# Nanobody variants against Synechocystis glutaminase

A leucine on a surface helix marked the middle of the site on this target, the glutaminase GlsA from Synechocystis sp. The site ran along that helix and onto the surface beside it. All structures and binding effects described here were predicted by computation, and none was measured.

Target sequence: MGIGVNSDPKVVHHQSIPKPNAMAIANYRAITTKQWQTWVEAARLQALNGKLPQYIPQLSLVDPGNFALDIGDQNGIIYEAGDTDLTFSLMSVVKPFLWLYILHHRGWQWAEQKVGDRPSHLPFNSVEQLEQDGGYPRNTMVNSGAICLAGHIPGATIEQRCENFLTWLNHTAQCQLWLDQELLASVHSLPNPRNLAIAHLLAAKGYVEDATLALETYNQLCCLSGCLKDLFKLGLMLQCPQPPLQPDTTARVKATMAKAGLYEMSEAFFRRTGFICKSGVSGLILACLPAPSPTIFACYSPPLNEEGNPVAPLALLEFLAEFTSRN

Starting nanobody (VHH): EVQLVESGGGLVQPGGSLRLSCAASGFTFSSAGLAWYRQAPGKGRELVAGIWVGGGFSYADSVKGRFTISRDNAKNTLYLQMNSLRPEDTAVYYCGTSHYEYPSGATITQYWGQGTLVTVSS

A model of the two together, with the target as the first chain:
């Protein structure tokens, strides 16, 4: 029998009242190895229905069967599957960390003058949304917000700005990320007129000083690459911030992810599951899971659904959500 | 009703070849992603090879260069050509597919065949 979960919640019969507020908190360490294996098998079979992105040539060439999963907390890995040595680009998964960088170095009062914290109801790359808002980006998880913030990373050149961010991120999260030059070349081979229009509008409205500098810095940040261990450590930094990162700073980043981290499905998914996620078109989901111990889900599987979210990682999160809601 | 029926397994010497077939019915074969998995005794099922909806192919590292997945849409049949077989290829081989129902988050249903045994023994 398949590992299917009905979309309808169980009907609660009229029993004597619910227990006091002490609901069962998710215990991911109680999930058996056999259960994990069953879920991974189902999720990877579901990913057969996904597609690689075609608009970035280097991403269209990856092996669609690539898969890597880590779930764990500050005490270590709870479950691991697939080939954890596979490398991938962060793409949009870099956006929470760009937000973190700006909040950490410039503070909220400065940052809110440059980007908002509201969800967007038009596509993540919409020039129209930015025009309607007078050049003020809706949030940092859409391209306008991320391009705006990239334009404020200090540095004399595009390369120095990317290196400043990369060095900070690697040191702070204890990662070994690098700029993937082949991927960057692929990004350049198919110009993105929407992102170009966004960058020019931001500059025209005074949100960045230099449209070209902002856009190209953003392009390089999206091409930062690593392996599953790096992705997991990025999640730990959000869940377990260490000085000099302040907990309020990571909390703001997670709040934005809950509103906008999964494109159109972000708010509904968060309301239903409590999972705080950011997806990337290379096939990534990084998620912060509710639990007494800060728990990280990091998963790589290249095939995407029609909204651009990775199929297998989403399926695994759905299985986890159903399991925890019933326990 | 979705049905997947594997055939072509058997006993073969190391270095030999087999061709597995999976006859499919009950769904639009040409628009579905399909895969071969295998399961050795006491182990979990592992992906061997797949054909994605978008046209991509994938092979497990252990079989690259030796195995070839293909499909014949006119016959609704998935194939696995297995060459240069090794004892570690001994397993039950399953074909599988998955369908989801609209909307996103609805029931996800897996379909597997009964499996066909491949034994590679000297």
């Amino acid at each position: 029998m398949g590992i299917g979960v009905n979309s309808d919640p169980k009907v609660v019969h009229h029993q004597s009242i619910p227990k006091p507020n002490a609901m069962a908190i998710a215990n991911y360490r109680a999930i058996t190895t056999k259960q994990w294996q069953t879920w991974v098998e189902a999720a990877r079979l579901q990913a057969l229905n996904g597609k690689l992105p075609q608009y970035i040539p280097q991403l269209s060439l990856v092996d669609p069967g690539n898969f890597a999963l880590d779930i764990g907390d500050q005490n270590g890995i709870i479950y691991e599957a697939g080939d954890t040595d596979l490398t991938f680009s962060l793409m949009s998964v870099v956006k929470p960390f760009l937000w973190l960088y700006i909040l950490h170095h410039r503070g909220w009062q400065w940052a809110e003058q440059k980007v908002g914290d509201r969800p967007s109801h038009l596509p993540f790359n919409s020039v129209e949304q930015l025009e309607q808002d007078g050049g003020y980006p809706r949030n940092t998880m859409v391209n306008s917000g991320a391009i705006c913030l990239a334009g404020h990373i200090p540095g004399a050149t595009i390369e120095q700005r990317c290196e400043n961010f990369l060095t900070w991120l690697n040191h702070t999260a204890q990662c070994q990320l690098w700029l993937d030059q082949e991927l960057l070349a692929s990004v350049h081979s198919l110009p993105n007129p929407r992102n170009l229009a966004i960058a020019h509008l931001l500059a025209a409205k005074g949100y960045v000083e230099d449209a070209t500098l902002a856009l190209e810095t953003y392009n390089q940040l999206c091409c930062l690459s690593g392996c599953l261990k790096d992705l997991f450590k990025l999640g730990l930094m959000l869940q377990c911030p260490q000085p000099p990162l302040q907990p309020d700073t990571t909390a703001r980043v997670k709040a934005t992810m809950a509103k906008a981290g999964l494109y159109e499905m972000s708010e509904a998914f968060f309301r239903r599951t409590g999972f705080i996620c950011k997806s990337g078109v290379s096939g990534l989901i990084l998620a912060c899971l509710p639990a007494p111990s800060p728990t990280i889900f990091a998963c790589y599987s290249p095939p995407l659904n029609e909204e651009g979210n990775p199929v297998a990682p989403l399926a695994l999160l759905e299985f986890l959500a159903e399991f925890t809601s019933r326990n | 009703e979705v049905q997947l029926v594997e055939s072509g397994g058997g006993l073969v010497q190391p270095g030999g070849s087999l061709r597995l077939s999976c006859a499919a019915s009950g769904f639009t074969f040409s628009s579905a992603g399909l895969a071969w998995y295998r399961q050795a005794p006491g182990k979990g099922r592992e992906l061997v090879a797949g054909i994605w909806v978008g046209g991509g192919f994938s092979y497990a590292d252990s079989v690259k260069g030796r195995f070839t997945i293909s499909r014949d849409n006119a016959k609704n049949t998935l194939y696995l050509q297995m060459n240069s077989l090794r004892p570690e290829d001994t397993a039950v081989y399953y074909c599988g597919t998955s369908h989801y129902e609209y909307p996103s988050g609805a029931t996800i249903t897996q379909y597997w065949g009964q499996g066909t045994l491949v034994t590679v023994s000297s």

Numbering is sequential along each chain and follows no antibody scheme. That leucine, target L45, initially touched binder S98 and Q110 in CDR3 and W112 in the framework. CDR2 lay against target L48, N49 and the neighboring loops, while binder R45 formed a salt bridge with target E41. Each trial was built on and compared with the baseline, the best design up to that point.

1. S98->D, in CDR3, was predicted to impair binding severely. The serine had rested against target L45, hydrogen-bonded to Q46 and used its backbone to bond to N49. With aspartate, the nanobody could not be placed reliably, perhaps because a charge was costly to bury beside a leucine.

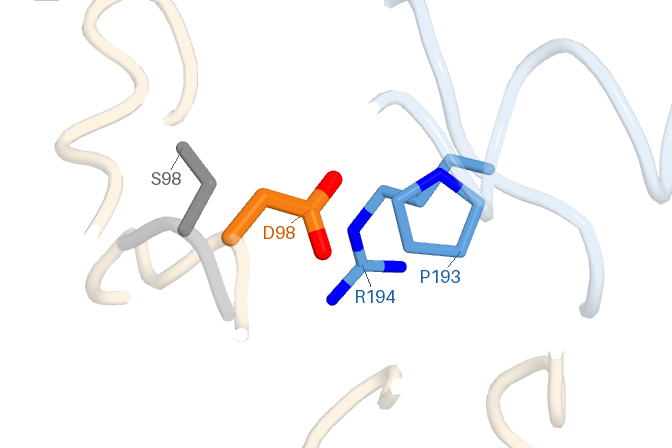
S98->D near target P193 and R194, with the old binder laid onto the new pose, the old side chain gray, the new one orange and target residues blue. Throughout, dashed lines are the polar contacts of just the one model drawn; the text counts only contacts that most of the models share.

2. W52->L, in CDR2, was strongly disfavored by the calculation. The tryptophan had hydrogen-bonded to the backbone of target A47 and covered L48, P64, G65 and P303. Leucine gave no dependable pose, and its shorter, branched side chain may have been unable to span that patch.

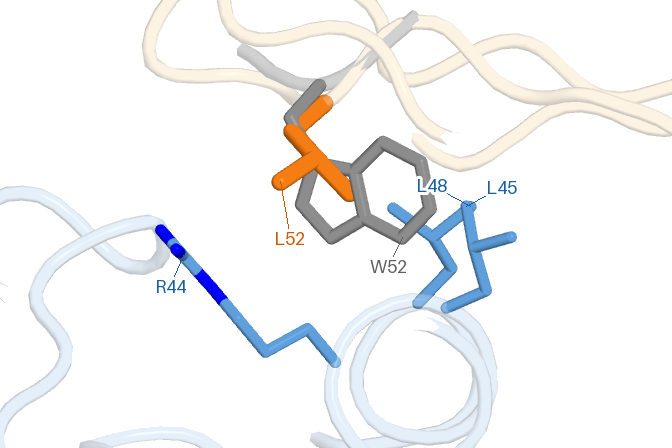
W52->L with target R44, L45 and L48, the old binder superimposed on the new pose.

3. With W52->M, computed binding went up, and this became the baseline. Methionine gave up target A47 and G65, kept L48, P64 and P303, and reached K51. The pose shifted, removing the packing of binder A35 against target L48 and of binder R45 against target E41, but also separating the like charges of binder D61 and target D83. A flexible, unbranched chain plausibly fitted the patch better than either a rigid ring or leucine.

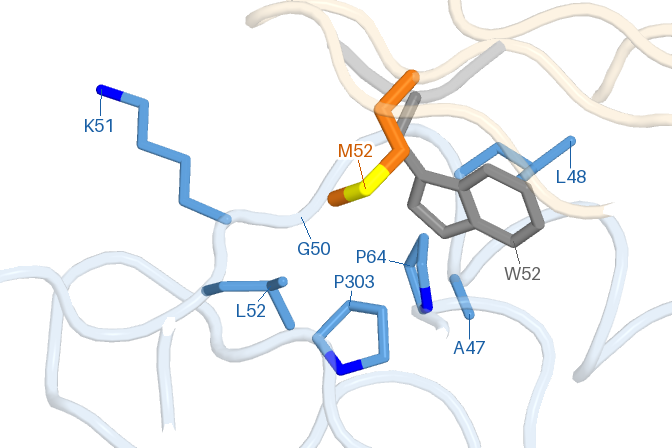
W52->M among target A47, L48, G50, K51, L52, P64 and P303.

4. G96->N, at the base of CDR3, sent computed binding sharply down. Glycine had only grazed target L45, and asparagine left the placement of the nanobody uncertain. Its polar amide probably made a poor neighbor for leucine in so little space.

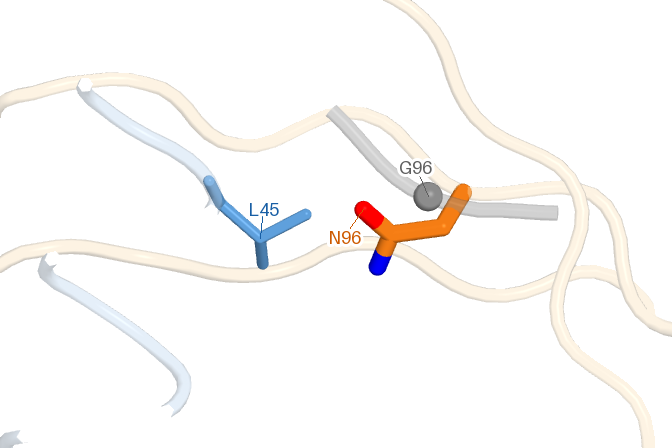
G96->N beside target L45.

5. G96->T left computed binding about the same and was not kept. Threonine packed against target L45, and in a shifted pose the backbones of binder H99 and A106 bonded to target Q46 and G2, respectively. However, binder V53 lost its hold on target L48 and N49, and binder K64 lost a salt bridge with target D63. The gains and losses apparently canceled.

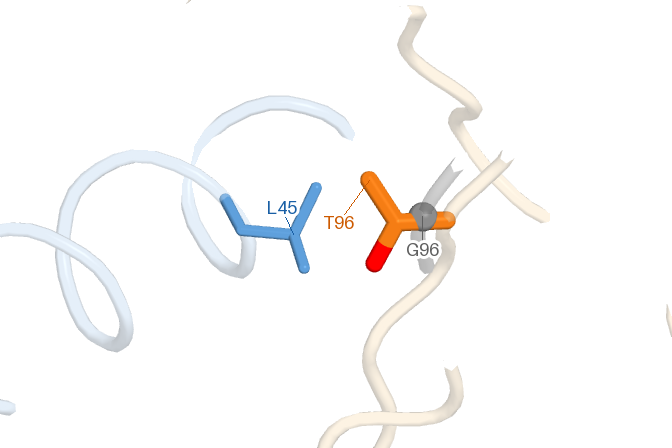
G96->T beside target L45.

6. G105->N, in CDR3, made no appreciable difference to predicted binding, so glycine stayed. It had brushed target R272, whereas asparagine found no consistent partner. Although binder R45 regained its packing against target E41, position 105 itself seemed peripheral.

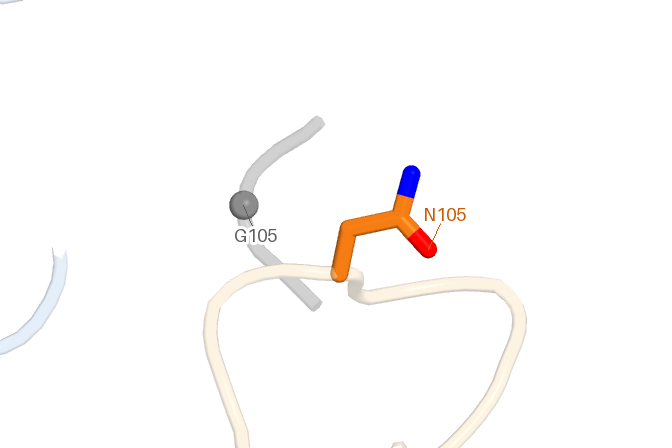
G105->N with the old binder laid onto the new pose and no target residue near enough to draw.

7. V53->W, in CDR2, was heavily disfavored by the calculation. Valine had made a backbone-to-backbone hydrogen bond with target L48 and leaned on N49, while tryptophan yielded no trustworthy pose. Such a bond needs the two main chains close together, which the large ring may have prevented.

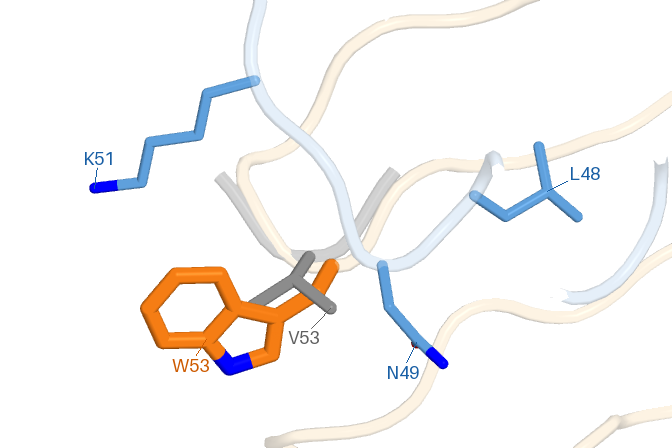
V53->W with target L48, N49 and K51.

8. H99->T/A106->K, both in CDR3, was predicted to impair binding and was dropped. Before and after, position 99 only skimmed target Q46 and position 106 had no lasting contact. The pose moved, however: binder M52 lost target K51, and binder V53 and S98 lost their contacts with target N49. Binder Y37 and R45 gained contacts with target E41, while binder D61 again approached the like charge of target D83. The looser hold around N49 may have mattered, but neither change could be blamed individually.

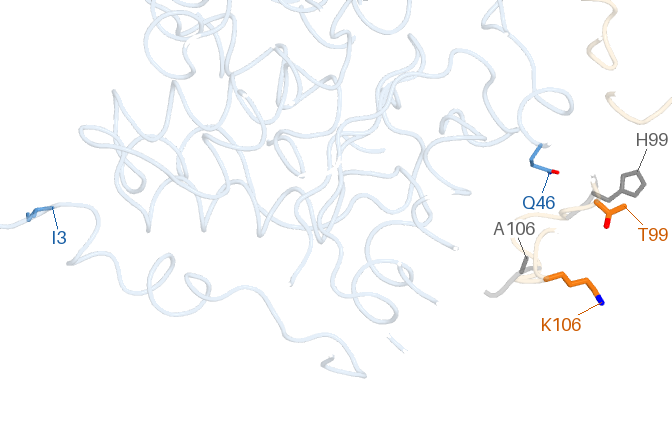
H99->T/A106->K with target I3 and Q46.

9. G96->A was predicted to improve binding and joined M52 in the baseline. Alanine turned a glancing touch on target L45 into real packing, although binder W112 lost its contact with that leucine. A single methyl group seemed to fill the gap without the rearrangement seen with threonine.

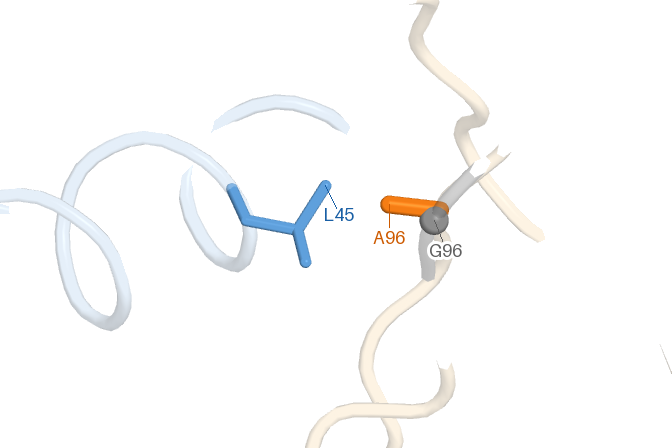
G96->A beside target L45.

10. After A96->V, computed binding fell steeply. Valine still lay against target L45, but binder S98, Q110 and W112 lost their packing against target Q46, A42 and E41, respectively. New contacts from binder Y37, P103 and S104 to target L45, M1 and R272 did not compensate. The extra bulk probably disturbed the fit along the helix, though size was not the whole explanation, since the similarly sized threonine had matched glycine.

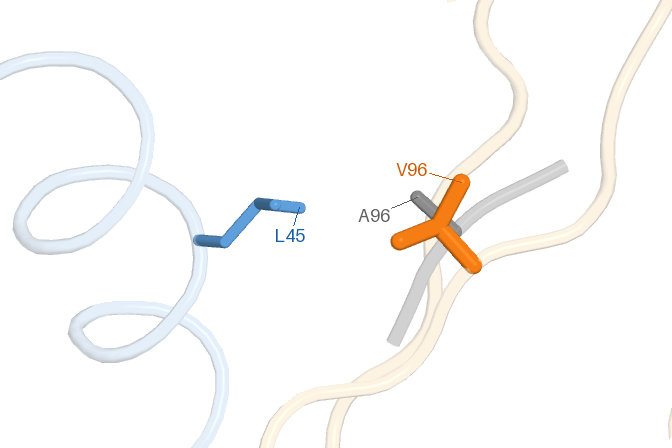
A96->V beside target L45.

11. I108->Y, in CDR3, was neither favored nor disfavored by the calculation, and isoleucine remained. Tyrosine retained the contacts with target Q46 and F319 and added A315 and E318, while binder M52 picked up target G50. There appeared to be room for a ring, but covering more surface brought no clear benefit.

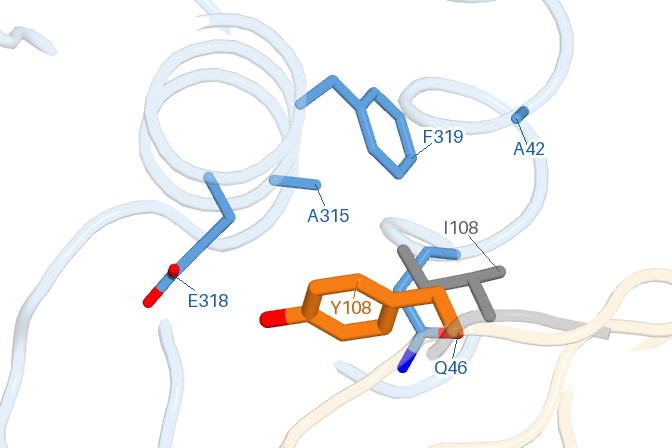
I108->Y among target A42, Q46, A315, E318 and F319.

12. With A32->Y, in CDR1, computed binding held roughly steady and the baseline stood. Both residues made only marginal contact with target N49. Elsewhere, the backbone of binder G105 gained a hydrogen bond to target E318 and binder I108 lost target Q46, possibly an even exchange.

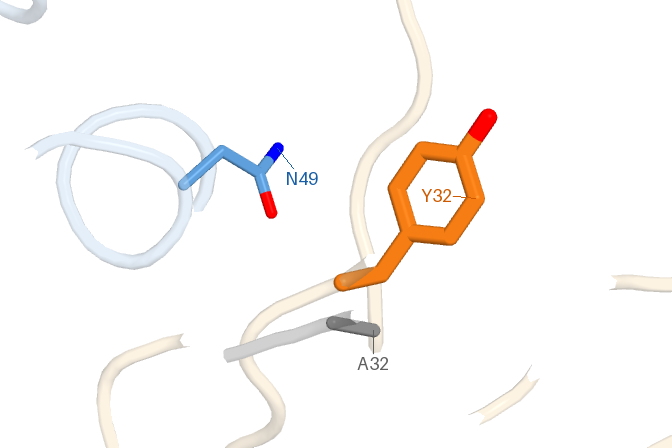
A32->Y near target N49.

13. A32->H was favored by the calculation and was carried forward with M52 and A96. Like alanine and tyrosine, histidine scarcely reached target N49, and no contacts changed elsewhere. The contacts did not explain this gain.

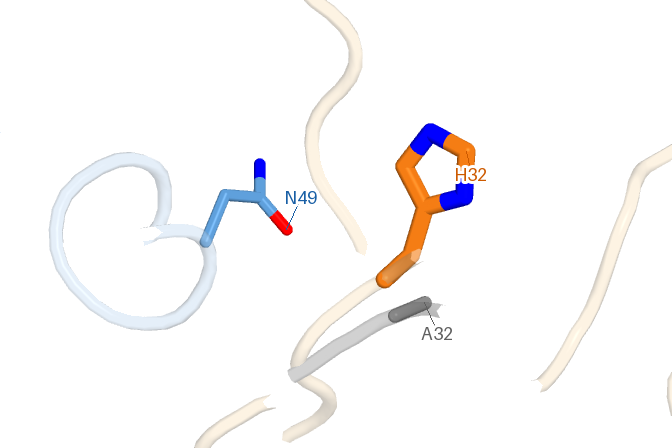
A32->H near target N49.

14. T97->Y, in CDR3, left predicted binding essentially unchanged and was not adopted. Either side chain lay at the fringe of target L45. In a shifted pose, binder R45 formed a salt bridge with target D8, and binder V92 and Y94 met target I3. Binder S98 and I108 both lost their packing against target Q46, which may have offset those gains.

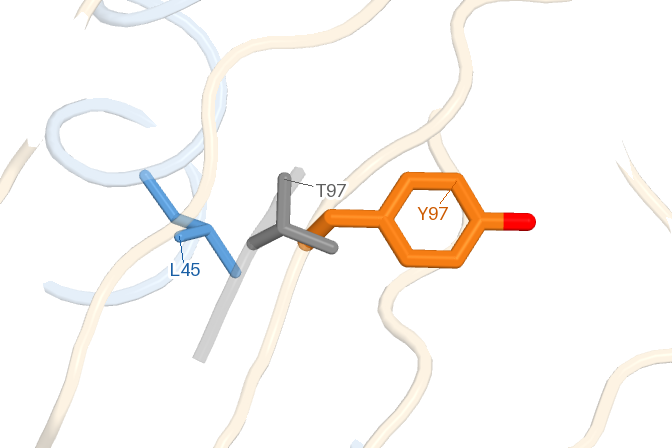
T97->Y near target L45.

The best design overall carried A32->H/W52->M/G96->A, and the calculation favored it by a wide margin over the start, with a confidently predicted interface.

Final sequence: EVQLVESGGGLVQPGGSLRLSCAASGFTFSSHGLAWYRQAPGKGRELVAGIMVGGGFSYADSVKGRFTISRDNAKNTLYLQMNSLRPEDTAVYYCATSHYEYPSGATITQYWGQGTLVTVSS

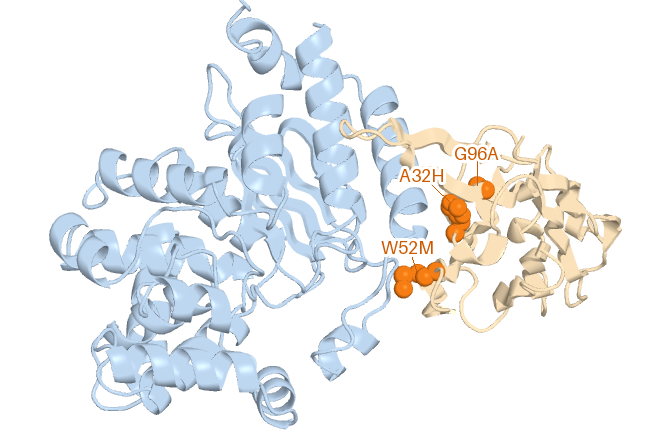
The whole final complex, with the target pale blue, the binder pale orange and the side chains that differ from the start as orange spheres.

Taken together, the predictions favored a binder that fitted closely along the target helix from E41 to N49. Over target L45, that meant small side chains: alanine at binder position 96, and serine at 98, which also hydrogen-bonded to target Q46 and N49. In CDR2, it meant a flexible methionine at 52 against target L48, K51, P64 and P303, and a compact valine at 53 with its backbone bonded to target L48. Histidine was preferred at binder position 32, for no evident structural reason.

Other binder residues supported the modeled interface but were never varied. Y37, R45 and W112 gathered around target E41, Q110 covered target A42 and L45, Y100 met target Q46, and S58 bonded to target D63 and G65.

The predictions argued against aspartate at binder position 98, leucine at 52, tryptophan at 53, asparagine or valine at 96, and the pair H99->T/A106->K. The larger side chains tried at 97, 105 and 108 were tolerated without benefit, so a close fit at the helix appeared to matter more than extra contacts around its edges.